Client: The target is a glutathione peroxidase from an unclassified Phenylobacterium: MSEETPPALPDRLSVDPNSPYYDADVLQRNVGVRFKGQDKTNVEEYCVSEGWVRLAVGNSKDRHGNALTMKLQGPVEPYYREG

The starting design is a 94-residue minibinder: GLEEEAEEIIEEQEESIKKAIELAEDNEQVFKEFLKALLEENKEVFAPNEEKAILFYKLAVKKFGLSEKEKKIFRRQIYKFLKENGLSFEKFLE

Folding the sequences together gives this model.
């Protein structure tokens, strides 16, 4: 059974456990991100107040395990998927 | 203008481009996929004017010192992008 009210979505959120913006409780709740009005499924990190997302590009990682990502500027709307 | 817009993308993505180049030493497909995504995600900058995409290629070659193999991959991705968007690429072949 899910909690009655999910926590407020943070201004900045990362899927990287080593990031100070990682939040397992939020991430397990099926977070979606709409960027420039379009759903993006490959978001590694977002920041609403600064207006950007960081997208994973492919599945490749470097020798240190870092994903290849691309940062895009624009309006960000995170939400909980419940439909 | 055109050059400034292309330079902005290069500067914003500098670390990602460098990482894609590093990874391409072991896997050319990584560089291909990165370039395709970069062009597609910045389509609104490049699509109205093929000259921006050509400038982007030339500036990237100068800044990152691409190998001959990397230049071939980059040219092919620019060519595909221009063709898919109905843009001229005749000047690019020069």

How does it sit on the target?

Consultant: Its first two helices meet a surface of strands and loops. On helix 1, Q13 and S16 hydrogen-bond to the backbone of target K71 and T69, while E12 rests against target Q73. Binder K19, A20 and L23 cover the target loop around K61, D62 and L68. On helix 2, V30 meets target S60, F34 lies across target V57, L68 and M70, and L38 also touches M70. Binder E41 forms a salt bridge with target K40.

All structures and binding effects here are computed, and none has been tested experimentally. Each design makes substitutions in the best binder so far, the template.

Client: What does E41D do?

Consultant: It is predicted to weaken binding greatly. The glutamate pairs with target K40 while its stem lies against target M70 and L72. Aspartate keeps the charge but is one methylene shorter, and no reliable binding arrangement emerges. This suggests that charge alone is insufficient and reach matters too.

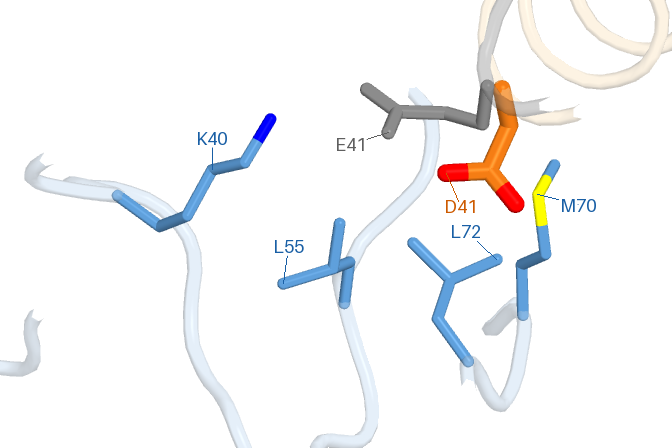
E41D overlaid on the template's pose near target K40, M70 and L72, with the old side chain gray, the new one orange and target residues blue. These views use one predicted model apiece and draw its polar contacts as dashes; the text goes by what most predictions agree on, which may be fewer bonds.

Client: And E12S, Q13R and F34W together?

Consultant: That design ranks far lower and cannot be placed on the target with confidence. It alters the residues facing target Q73, the K71 backbone and the hydrophobic patch around M70. Tryptophan may be too bulky for that patch, but any of the substitutions could be responsible.

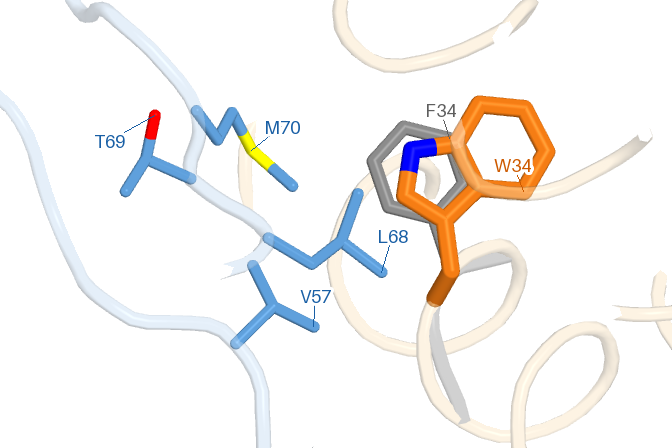
F34W overlaid on the template's pose beside target V57, L68 and M70.

Client: How does A37M fare?

Consultant: Predicted binding is stronger, and this becomes the template. Alanine only grazes target V57 and M70, whereas methionine settles against both and reaches L55. Binder E41 loses its contact with target M70, but the long, flexible side chain seems to more than compensate by covering hydrophobic surface.

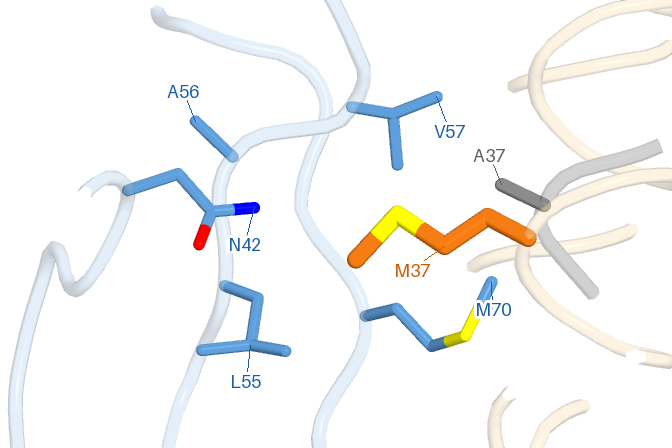
A37M beside target L55, V57 and M70.

Client: What about Q13N, S16G, L23Q and E33L?

Consultant: The set is predicted to be neutral, so the template stays. N13 keeps the hydrogen bond to target K71 and adds contact with M70, L33 meets target V57, and binder E12 pairs with target K71. Meanwhile, Q23 gives up most of leucine's loop contact and M37 leaves target L55. Gains and losses may cancel.

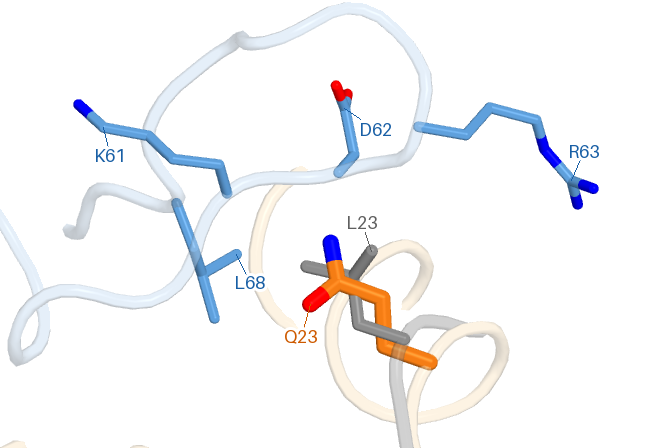
L23Q near target K61, D62 and L68.

Client: And K18R?

Consultant: It ranks about the same and is not kept. Neither side chain engages the target steadily, and the positive charge is preserved.

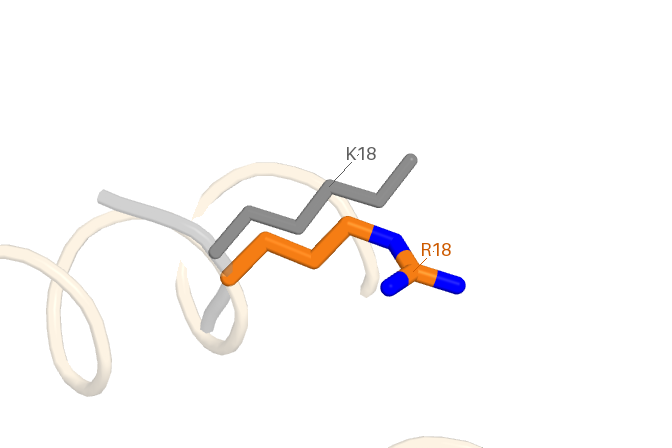
K18R, with no target residue near enough to draw.

Client: What happens with S16Q, E22D and E41Q?

Consultant: They are strongly disfavored by the calculation, leaving no dependable pose. In the template, S16 only brushes target L68 and T69, and E22 has no lasting contact. E41Q removes the charge that pairs with target K40, making it a plausible cause, although a larger residue at 16 could also crowd the interface.

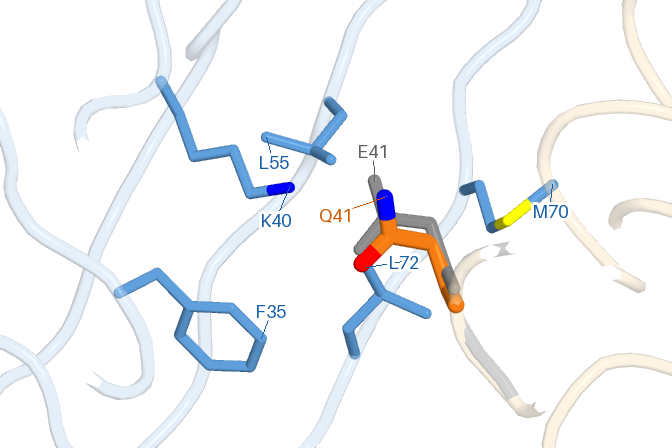
E41Q near target K40, M70 and L72.

Client: How about L23K, E33I and M37V?

Consultant: Predicted binding is much weaker, and the binder's placement becomes uncertain. Lysine puts a charge where leucine lies against target K61, D62 and L68. Valine may be too short to span target L55, V57 and M70 as methionine does. E33 hardly reaches target V57, but the three effects cannot be separated.

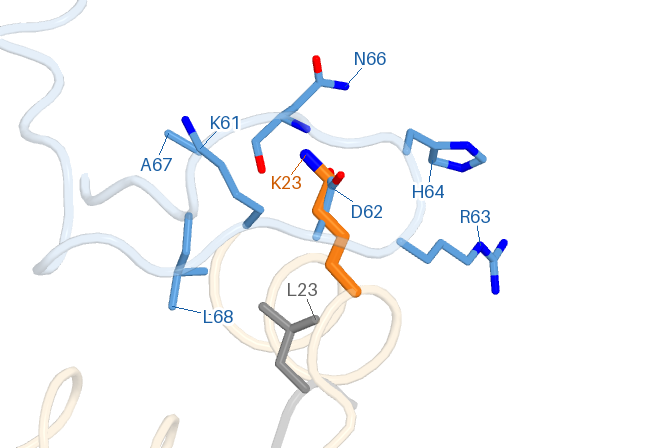
L23K overlaid on the template's pose near target K61, D62 and L68.

Client: What comes of A20G, V30L, M37I and E41A?

Consultant: This design ranks lower. I37 retains methionine's partners and L30 moves from target S60 to L68, but G20 loses a light contact with L68. A41 touches target F35 in place of the K40 salt bridge and L72 contact. The binder shifts, and Q13 loses its hydrogen bond to target K71. New contacts, including a salt bridge from E12 to target K36, apparently fall short of replacing those anchors.

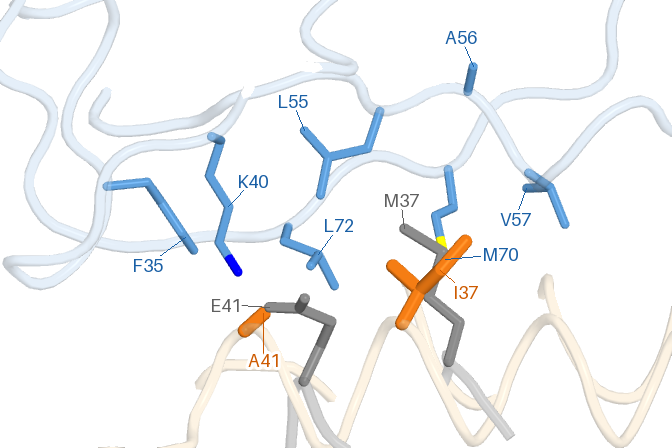
M37I and E41A among target F35, K40, L55, V57, M70 and L72.

Client: And E12D, Q13N and L23M?

Consultant: Together they are predicted to strengthen binding, and all three enter the template. Where E12 has no steady partner, D12 rests on target K71 and hydrogen-bonds to Q73. N13 keeps the backbone hydrogen bond while nestling against target M70 and K71. M23 extends leucine's loop contacts to target S60, and binder K19 and E41 gain hydrogen bonds to target A67 and K36. Shorter residues at 12 and 13 may let the helix sit more snugly, though no substitution earns the credit alone.

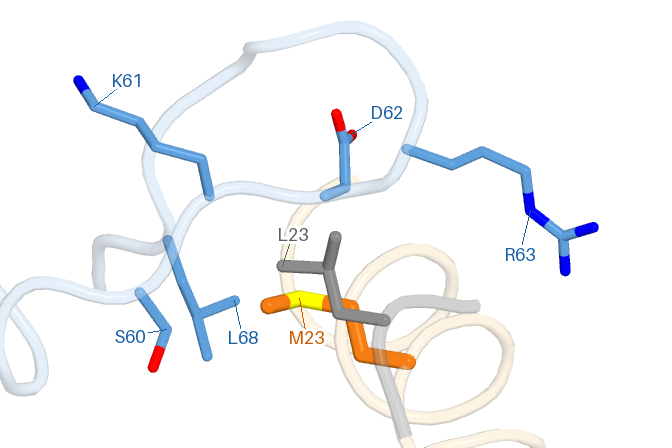
L23M beside target S60, K61, D62 and L68.

Client: What do N13S, E33Q and E44S do?

Consultant: They are predicted to be highly deleterious. S13 loses asparagine's hydrogen bond to the target K71 backbone, perhaps for lack of reach, and S44 loses glutamate's salt bridge to target K36. The hydrogen bonds from binder D12 and K19 disappear too. Q33 gains contact with target V57, seemingly to little avail.

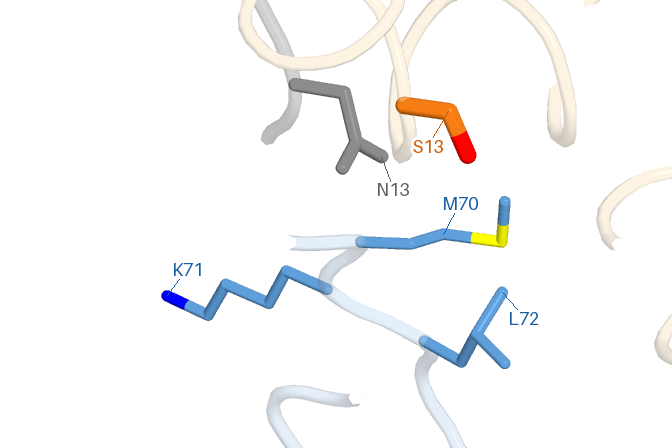
N13S near target M70, K71 and L72.

Client: How do N13Q, V30F and F34L compare?

Consultant: They rank far below the template. F30 covers much more of the target loop than valine does, but L34 no longer reaches target M70. Q13 keeps its backbone hydrogen bond, while binder D12 and K19 lose theirs. An aromatic ring at 30 apparently cannot offset these losses.

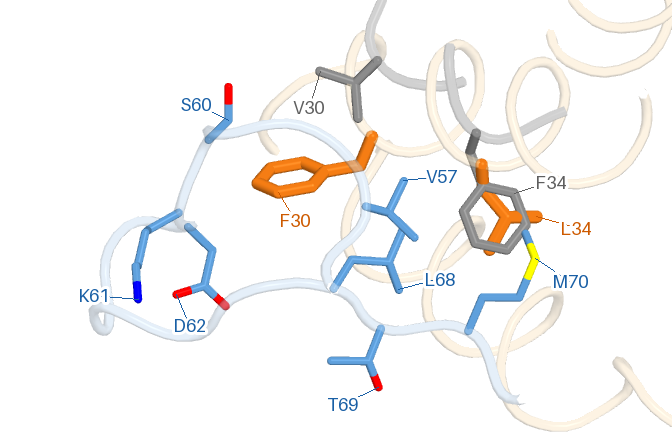
F34L and V30F with target V57, S60, K61, D62, L68 and M70.

Client: What about D12N alone?

Consultant: Predicted binding is essentially unchanged, and D12 stays. Asparagine only skims target K71 and Q73, without aspartate's hydrogen bond. That suggests neither this bond nor the negative charge is essential.

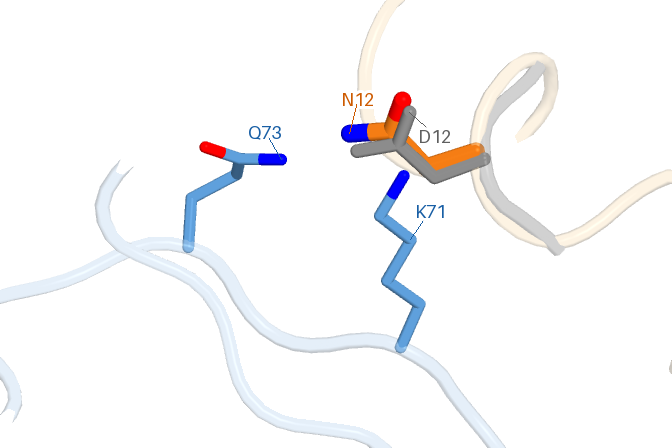
D12N beside target K71 and Q73.

Client: And S16Y, F34W and N42L?

Consultant: The combination is predicted to weaken binding sharply, with no convincing pose. Tyrosine replaces a small serine bonded to the target T69 backbone, and tryptophan enlarges the ring facing target V57, L68 and M70. Binder N42 has only glancing contacts to lose. Both designs containing F34W fare badly, which fits crowding, but neither isolates it.

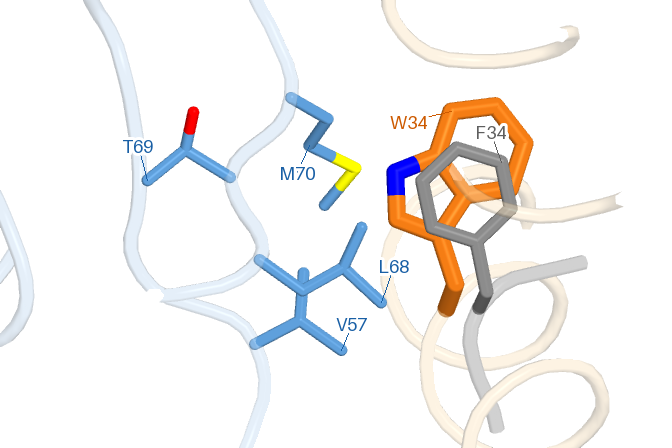
F34W near target V57, L68, T69 and M70.

Client: What is the result of E8D, K19L and F34K?

Consultant: It ranks much lower, again without a trustworthy placement. E8 is marginal to the interface, but K19L removes a positive charge beside target D62 and the amine able to bond to the A67 backbone. F34K puts a charge against the hydrophobic patch, where shedding its water would probably be costly.

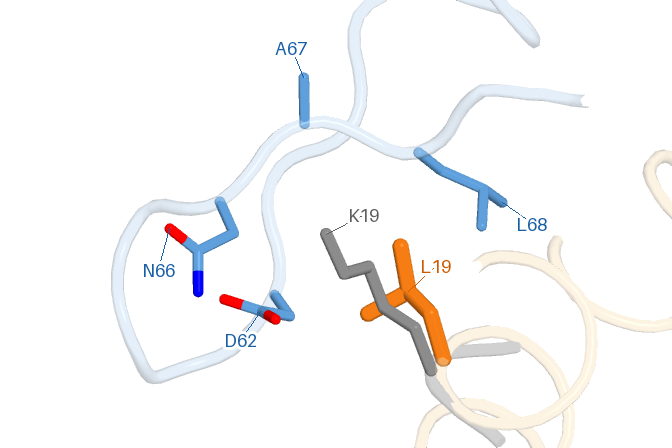
K19L overlaid on the template's pose near target D62, A67 and L68.

Client: How about E8Y, N13V, A20L and M37Y?

Consultant: These are heavily disfavored by the calculation, and the binding arrangement is unresolved. Valine's side chain cannot reproduce the hydrogen bond from N13 to target K71. Leucine adds bulk where A20 meets target L68, and a rigid tyrosine may fit target L55, V57 and M70 less readily than methionine. Any of these could contribute.

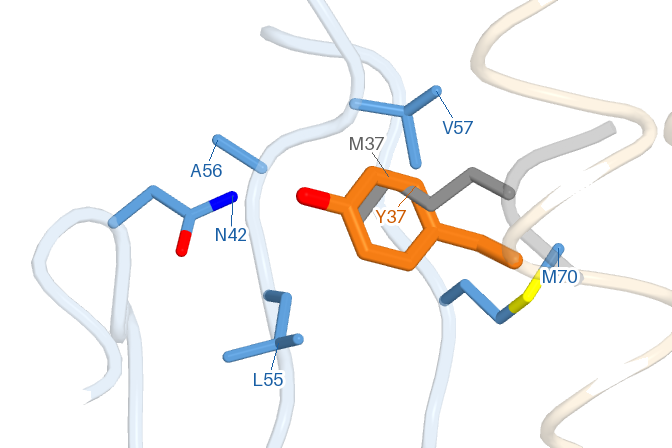
M37Y beside target L55, V57 and M70.

Client: And E22M, L38Y and E44L?

Consultant: Predicted binding is weaker. Y38 touches target M70 as leucine does, M22 loses a faint contact with target R63, and L44 gives up the salt bridge to target K36. Binder D12, K19 and M23 also lose contacts. Both designs replacing E44 rank lower, so its charge may help, though other substitutions accompany it each time.

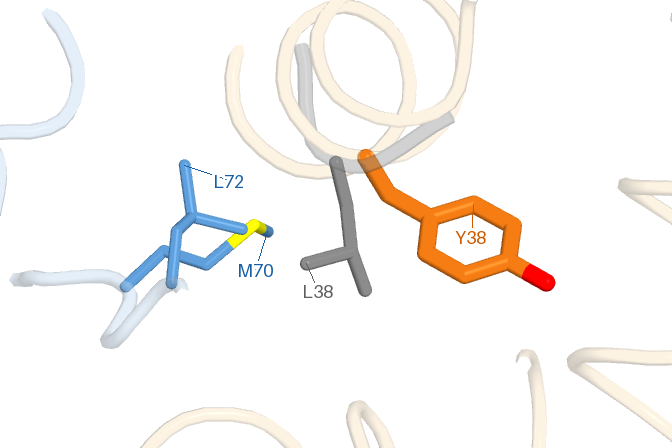
L38Y near target M70 and L72.

Client: What do E14V, A24G and Y79R do?

Consultant: They are predicted to be beneficial and are carried forward. None of these positions, on helices 1 and 4, holds a steady target contact before or after, and binder N13 loses its contact with target M70. The contacts do not explain the gain.

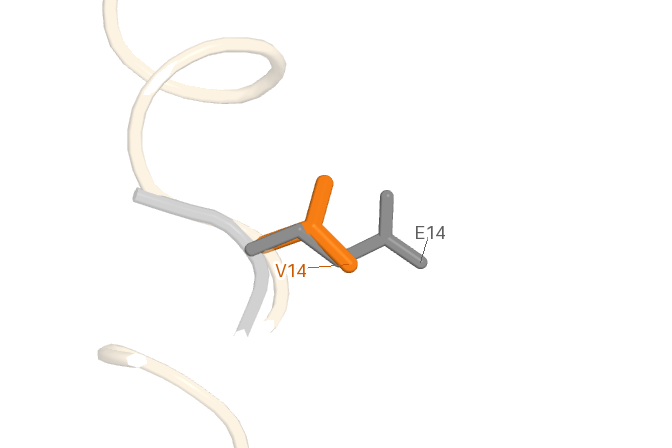
E14V, with no target residue close enough to show.

Client: What about L2P, I21L, F89S and F92A?

Consultant: This design is favored by the calculation and becomes the template. Neither the old nor the new residues, in helix 1 and the loop near the C-terminus, engage the target consistently. An effect on the binder's own fold is possible, but the interface offers no explanation.

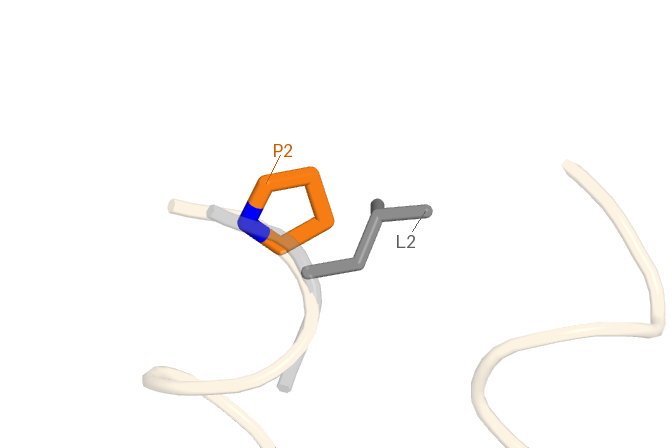
L2P, with no target residue within drawing range.

Client: Which design is best overall?

Consultant: That latest template, whose predicted binding is far stronger than the starting design's and whose interface is modeled with confidence. It carries E12D, Q13N, L23M and A37M at the interface, plus L2P, E14V, I21L, A24G, Y79R, F89S and F92A elsewhere.

Its sequence is: GPEEEAEEIIEDNVESIKKALEMGEDNEQVFKEFLKMLLEENKEVFAPNEEKAILFYKLAVKKFGLSEKEKKIFRRQIRKFLKENGLSSEKALE

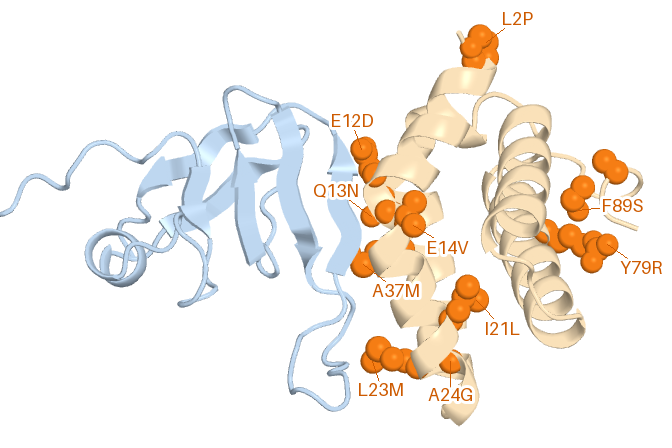
The whole final complex, with the target pale blue, the binder pale orange and side chains that differ from the start as orange spheres.

Client: So what does this target want from a binder?

Consultant: The predictions favor hydrophobic cover over target L55, V57, L68 and M70, supplied by binder F34, M37 and L38. Beside that patch, they favor glutamates at 41 and 44, paired with target K40 and K36. The clearest evidence is for methionine over alanine at 37 and glutamate over aspartate at 41, since single substitutions isolate those choices.

Along helix 1, the preferences are inferred from combined substitutions. They point to an amide at 13 and a small residue such as serine at 16, facing the backbone of the target strand. Against the target loop, they favor lysine at 19, alanine at 20 and methionine or leucine at 23. Position 12 accepts aspartate or asparagine.

The predictions argue against shortening or neutralizing E41. Less directly, they disfavor replacing F34 or E44, losing the amide at 13, adding bulk at 16 or 20, putting lysine at 23, and exchanging M37 for a branched or aromatic residue. Positions away from the interface also deserve attention, because they can improve predicted binding without adding any contact.